# Designing a minibinder for a Streptomyces AbiEii/AbiGii family protein

How can a small helical protein cover exposed aromatic rings while also accommodating the charged groups around them? Rings favor nonpolar company, whereas charges are costly to take out of water without a partner. That is the problem at this site on our target, a Streptomyces nucleotidyl transferase of the AbiEii/AbiGii toxin family.

Target sequence, possibly a single domain: MDDLHRQLIRIGLDALAEDYGYALAGGYAVQAHRIVNRVSDDVDLFAPFGRASREMEQAAERITTAYEAAGYTVEQVHLTPTYTRLNVTDAALGAQSKVELVAEFLHHTPVDSDLGPVLHRDDVASGKTSALFTRAEVRDAIDVAG

Starting binder, 75 residues: SRWARLEEAMYLMIEGESLRHGNLPEETLREIKRRALRAFKRLRRRAGDGEDPAELRALEGAVQAIVARAIAEVV

The two are predicted to dock like this:
Amino acid sequence: MDDLHRQLIRIGLDALAEDYGYALAGGYAVQAHRIVNRVSDDVDLFAPFGRASREMEQAAERITTAYEAAGYTVEQVHLTPTYTRLNVTDAALGAQSKVELVAEFLHHTPVDSDLGPVLHRDDVASGKTSALFTRAEVRDAIDVAG
Amino acid sequence: SRWARLEEAMYLMIEGESLRHGNLPEETLREIKRRALRAFKRLRRRAGDGEDPAELRALEGAVQAIVARAIAEVV
Repeated sequence: MDDLHRQLIRIGLDALAEDYGYALAGGYAVQAHRIVNRVSDDVDLFAPFGRASREMEQAAERITTAYEAAGYTVEQVHLTPTYTRLNVTDAALGAQSKVELVAEFLHHTPVDSDLGPVLHRDDVASGKTSALFTRAEVRDAIDVAG
Repeated sequence: SRWARLEEAMYLMIEGESLRHGNLPEETLREIKRRALRAFKRLRRRAGDGEDPAELRALEGAVQAIVARAIAEVV
């Protein structure tokens, strides 16, 4: 895992996990569960849909403040009830990363890690994160176990 | 109603995903919504009248999968 992404995950979860219910998702959550060893270019943080969709603006402000206090420059690119995109820049190194906050249907308690809470494996497999891996897996996910 | 809330959630998720994909063209977004709505209506017709938490979780999972598939089929 890139040192910049590690820092952004740690700071982001420190800001948002306890008070807003966010957990690590996306490529780094897949990597944390050892499902696929793939480098990711993004930091993805997810929280439960009902709560996150009501609190998205506050969560975006909280994490922005945390990144700025740590010395990063933050640009808010998008903000909707279900989605925030931030561009976070380490000006000293000329490095930038995309940080995304997503409201998602989540059904399991996140698991602890050295960076903070990580989406449960079953939420990683069933959520938007799993759609990033193959279209065949998306097809199987639509099948309702009736 | 739970179906109205699930449908609203479906559209909010599609709109958020449009932004993640670089703000998809209006026609592309309309096609995604059309496909998702067709699948949502099939889901609603197949669902029972139960209201237990396990059924709601299954429906939420199905809605999330509907969104993902509709996007993958169009984008």

Every structure and binding verdict here is predicted rather than measured. In each round, a script makes swaps in the best binder so far, which we call the reference.

## Round 1: methionine 13 to arginine, glutamate 60 to leucine

With these swaps, the starting design is predicted to remain by far the better binder. Its Met13 lies against target Phe49 and Phe105, while its Glu60 touches Phe105 and hydrogen-bonds to target His107. The variant cannot be placed reliably. A charge among the rings or a lost hydrogen bond could each be responsible.

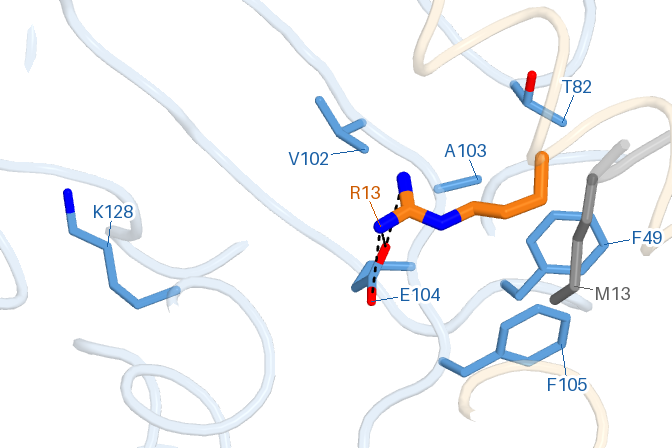
Methionine 13 to arginine near target Phe49 and Phe105, with the old side chain gray, the new one orange and target residues blue. Throughout, dashed lines are the polar contacts of just the one model drawn; the text follows the consensus of the predictions, so the two can differ.

## Round 2: arginine 46 to tryptophan, arginine 69 to histidine

This pair hurts predicted binding and is dropped. Binder Arg46 grazes target Val144, and binder Arg69 sits near the like charge of target Arg139. Neither replacement finds a lasting contact. Elsewhere, binder Leu12 trades packing on target Thr82 for Pro81, and binder Arg20 loses a backbone hydrogen bond with target Arg85. We cannot assign the loss to either swap.

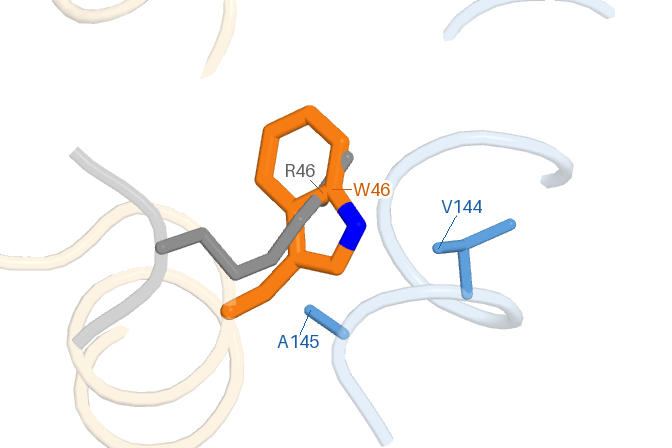
Arginine 46 to tryptophan, with target Val144 and Ala145.

## Round 3: alanine 62 to methionine, glutamine 64 to tryptophan

According to the prediction, this variant binds far worse than the reference, which stays. In helix 3, binder Ala62 has no steady partner, but Gln64 hydrogen-bonds to target Glu104 and the backbone of Phe105. No dependable pose emerges. Tryptophan may be too bulky for that polar spot, though methionine could contribute.

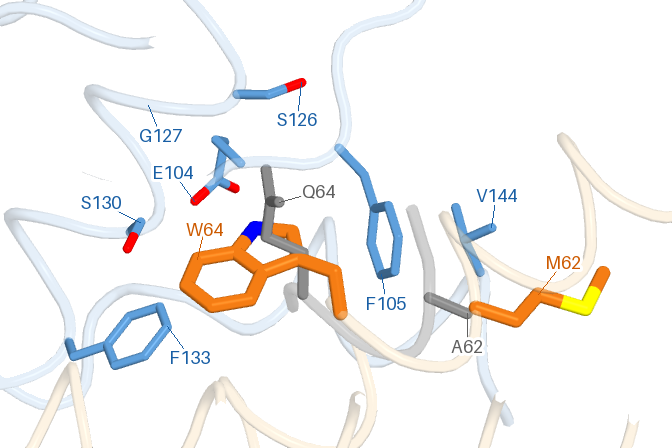
Glutamine 64 to tryptophan and alanine 62 to methionine, with target Glu104, Phe105 and Phe133.

## Round 4: arginine 69 to glutamine

With this swap, the reference is outperformed in predicted binding, and the variant takes its place. Glutamine removes a positive charge from helix 3 near target Arg139 and only brushes target Thr134. The binder shifts, giving up packing on target Thr82 and the backbone bond with Arg85. Since little contact is gained, relief of repulsion is the likely explanation.

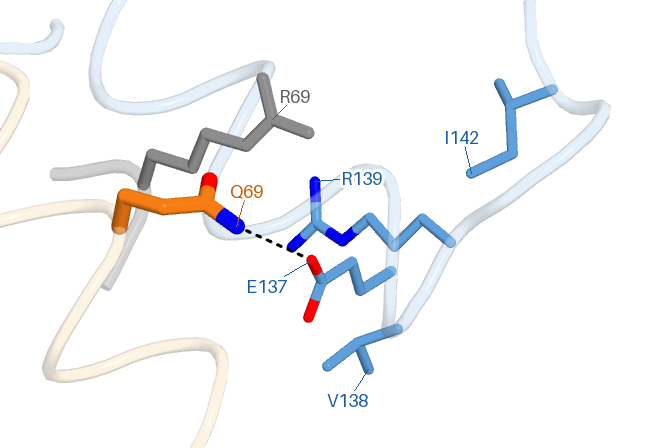
Arginine 69 to glutamine, with target Val138 and Arg139.

## Round 5: glycine 16 to alanine, arginine 20 to isoleucine

These helix 1 swaps badly hurt computed binding and are discarded. In a shifted pose, both new side chains rest on target Tyr83, but the salt bridges from binder Arg20 to target Asp44 and Glu100 are gone. Nonpolar packing probably cannot replace that charge pairing, although alanine may also crowd the interface.

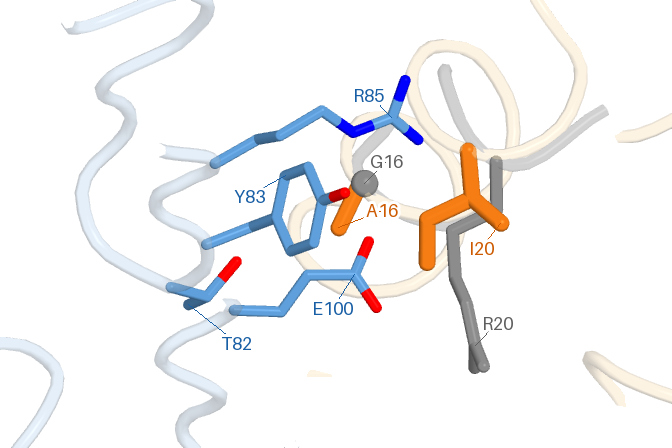
Arginine 20 to isoleucine and glycine 16 to alanine near target Tyr83 and Glu100, with the old binder laid onto the new pose.

## Round 6: arginine 57 to proline, glycine 61 to arginine

The prediction has this variant binding better, so both swaps carry forward. Binder Pro57 keeps the contact arginine makes with target His107, and binder Arg61 now lies against that ring, which glycine scarcely reaches. The pose also moves. Added packing may help, or proline may steady the early part of helix 3; the pair does not tell us which.

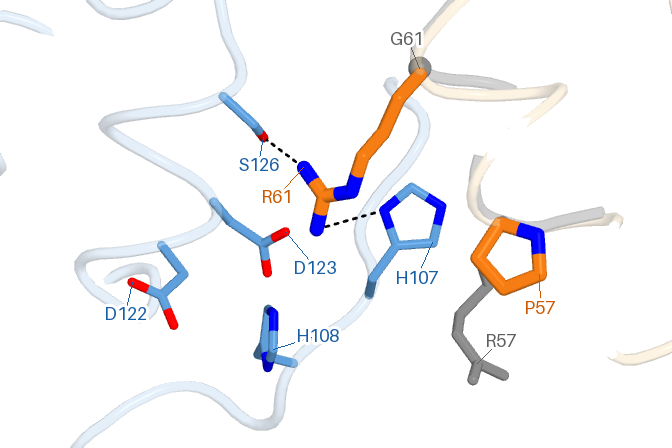
Glycine 61 to arginine and arginine 57 to proline, with target His107, Asp122 and Asp123.

## Round 7: leucine 19 to methionine, arginine 61 to isoleucine

Against this variant, the reference is expected to be the better binder, and we keep it. Binder position 19 still meets target His78 and Tyr83, and position 61 still meets target His107. Binder Gln64 stops packing against target Glu104, but the contacts otherwise do little to explain the decline.

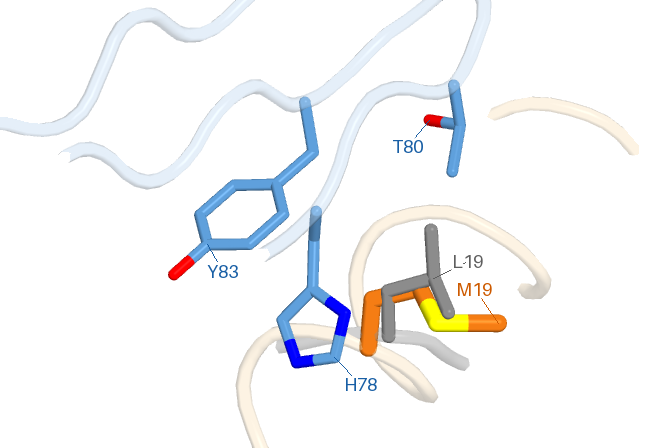
Leucine 19 to methionine, with target His78, Thr80 and Tyr83.

## Round 8: isoleucine 32 to valine

This swap neither helps nor hurts modelled binding appreciably and is not kept. Neither side chain at this helix 2 position holds a contact with the target. The pose shifts and binder Gln64 gains a hydrogen bond to target Ser126, a reminder that an extra contact need not improve a design.

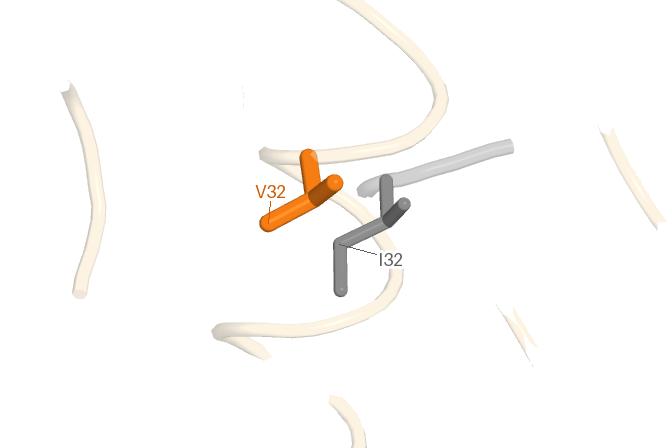
Isoleucine 32 to valine, with no target residue close enough to draw.

## Round 9: glutamate 60 to glutamine, glutamine 69 to alanine

By prediction, this variant binds much like the reference, which stands. Binder Gln60 preserves glutamate's contacts with target Phe105 and His107. Binder Gln69, which in the current reference hydrogen-bonds to target Arg135, gives way to an alanine against target Val138. The shifted binder gains packing on target Phe133 and Ile142 and a salt bridge to Asp143, while its Arg61 leaves target His107. Gains and losses may cancel.

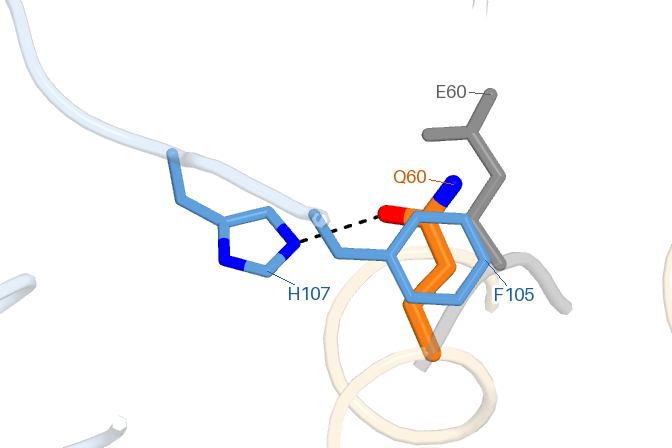
Glutamate 60 to glutamine, with target Phe105 and His107.

## Round 10: glycine 16 to phenylalanine, glutamate 60 to valine

If these swaps go ahead, predicted binding falls far below the reference, so we leave them. No trustworthy pose is found. Binder Gly16 lightly touches target Thr80, Thr82 and Tyr83, where a ring may not fit, and valine cannot supply Glu60's hydrogen bond to target His107. Either could matter.

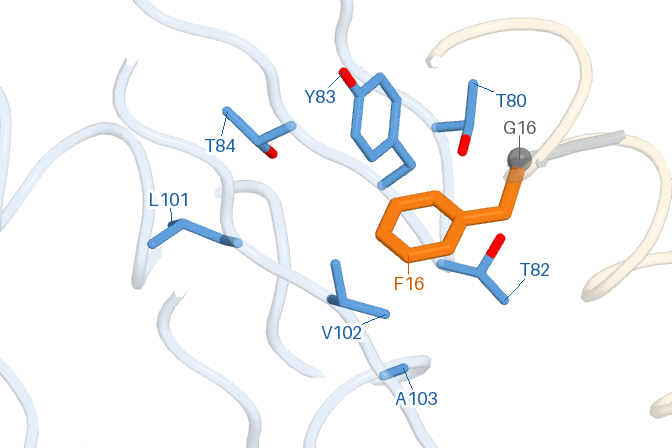
Glycine 16 to phenylalanine near target Thr80, Thr82 and Tyr83, with the variant laid onto the earlier design's pose.

## Round 11: leucine 19 to phenylalanine

This swap hurts predicted binding, so leucine stays. Phenylalanine retains the contacts with target His78 and Tyr83 and adds Thr80. More contact is not necessarily a better fit: leucine's compact, branched shape may suit these strands better than a flat ring.

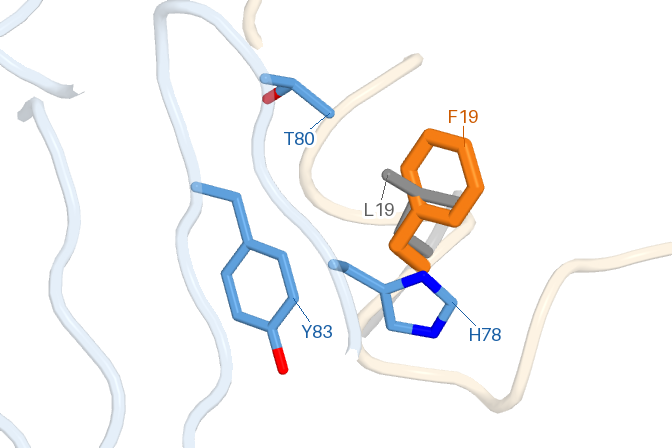
Leucine 19 to phenylalanine, with target His78, Thr80 and Tyr83.

## Round 12: methionine 13 to alanine, alanine 65 to valine

The variant is computed to bind far worse and is set aside. Its position on the target is uncertain. Alanine is probably too short to cover target Phe49 and Phe105 as binder Met13 does, while valine adds bulk where binder Ala65 just reaches target Arg135. Their effects are not separated.

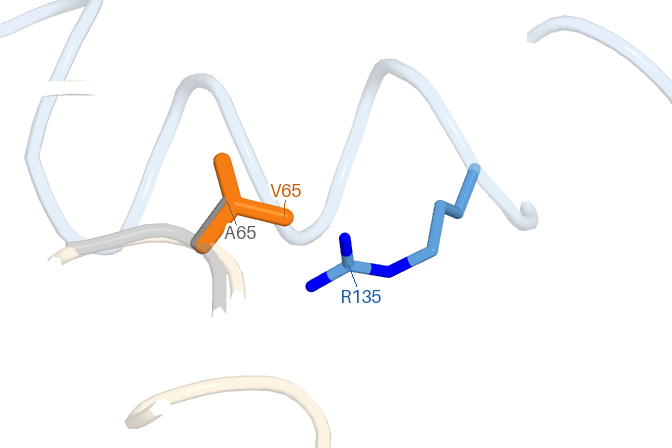
Alanine 65 to valine near target Arg135, with the variant laid onto the earlier design's pose.

## Round 13: asparagine 23 to glycine, glutamine 69 to alanine

With these swaps, the reference is roughly matched in predicted binding and stays in place. Binder position 23, in a loop, has no stable target contact either way. The pose moves, and binder Ala69 again exchanges glutamine's contacts with target Arg135 for packing on Val138, suggesting that the hydrogen bond there is dispensable.

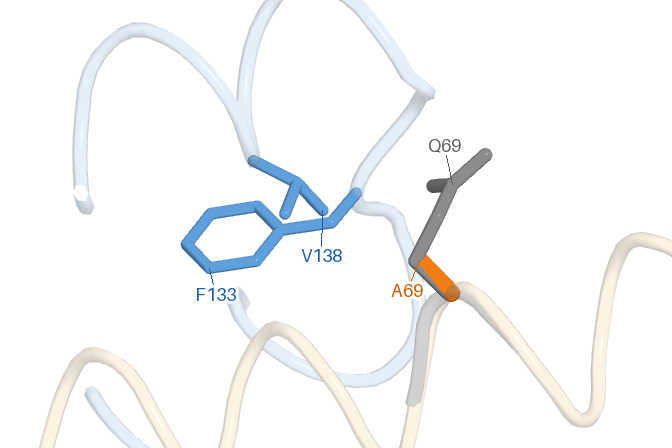
Glutamine 69 to alanine near target Phe133 and Val138, with the old binder laid onto the new pose.

## Round 14: leucine 19 to valine, glutamate 60 to alanine

This pair greatly hurts modelled binding and is dropped. With no reliable pose, we can only infer why. Shortening both side chains may weaken two separate holds, one on target His78 and Tyr83, the other on target Phe105 and His107.

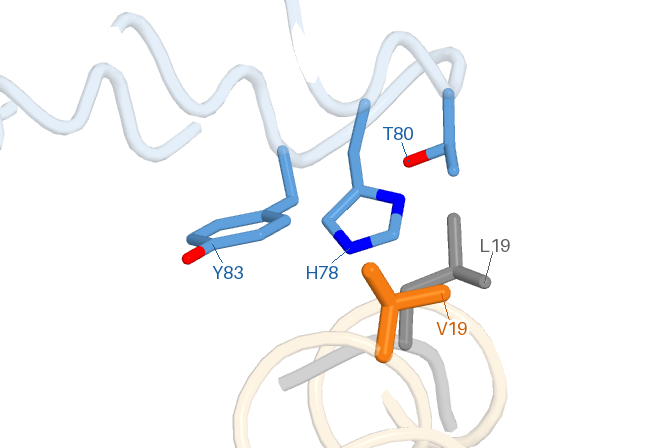
Leucine 19 to valine, with target His78, Thr80 and Tyr83.

## Round 15: glutamate 17 to arginine, glutamine 64 to serine

According to the prediction, this variant binds better, and it becomes the reference. Binder Glu17 has no steady partner, whereas Arg17 lies along target Val102, hydrogen-bonds to the backbone of Ala103 and forms a salt bridge with Glu104. Binder Ser64 keeps a hydrogen bond to target Glu104 but loses glutamine's packing and its bond to the target Phe105 backbone. Arginine's new contacts plausibly drive the gain, though neither swap is tested alone.

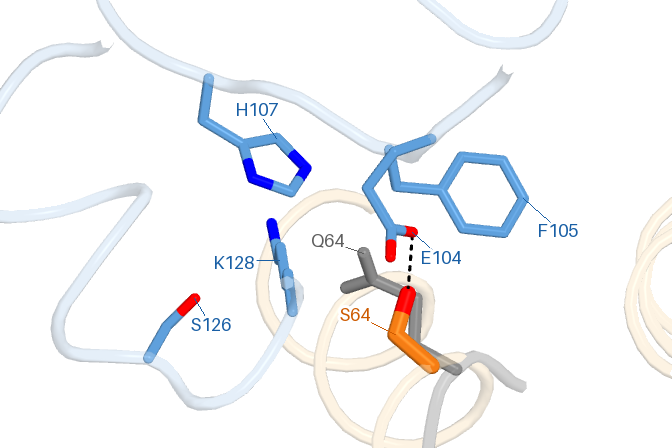
Glutamine 64 to serine, with target Glu104, Phe105 and His107.

## Round 16: glutamate 60 to glutamine

With this swap, predicted binding about equals that of the reference, which we retain. Glutamine still rests on target Phe105 and hydrogen-bonds to His107, so the negative charge seems unnecessary. The shifted binder adds packing on target Ile142 and Ala145 but brings its Arg46 near the like charge of target Arg139.

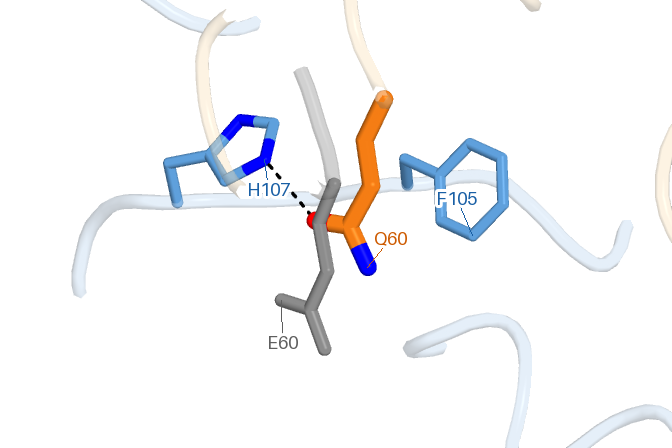
Glutamate 60 to glutamine beside target Phe105 and His107.

## What this target wants from a binder

The best design comes from round 15. It has a confidently modelled interface and is predicted to bind far better than the start. It carries glutamate 17 to arginine, arginine 57 to proline, glycine 61 to arginine, glutamine 64 to serine and arginine 69 to glutamine.

Final binder: SRWARLEEAMYLMIEGRSLRHGNLPEETLREIKRRALRAFKRLRRRAGDGEDPAELPALERAVSAIVAQAIAEVV

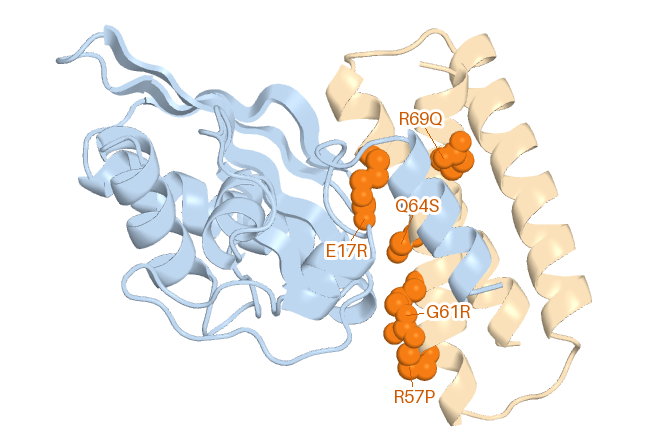
The final complex, with the target pale blue, the binder pale orange and side chains that differ from the start as orange spheres.

On binder helix 1, the predictions favor nonpolar cover for the target's rings: Ala9, Leu12 and Met13 over the patch formed by target Phe49 and Phe105, and Leu19 against target His78 and Tyr83. They also favor positive partners for its acids, with binder Arg17 at target Glu104 and binder Arg20 at target Asp44 and Glu100.

On helix 3, they favor Pro57 and Arg61 as a pair, though only the proline still packs against target His107 in the final model. Binder Val63 adds cover for target Phe105. Position 60 suits glutamate or glutamine, position 64 a hydrogen-bonding partner for target Glu104, and position 69 a neutral residue such as glutamine or alanine.

The clearest things to avoid are arginine at binder position 69 and phenylalanine at 19. Less certainly, because the evidence comes from paired swaps, the predictions disfavor replacing binder Met13 or Arg20, enlarging positions 16 or 64, and making position 60 nonpolar.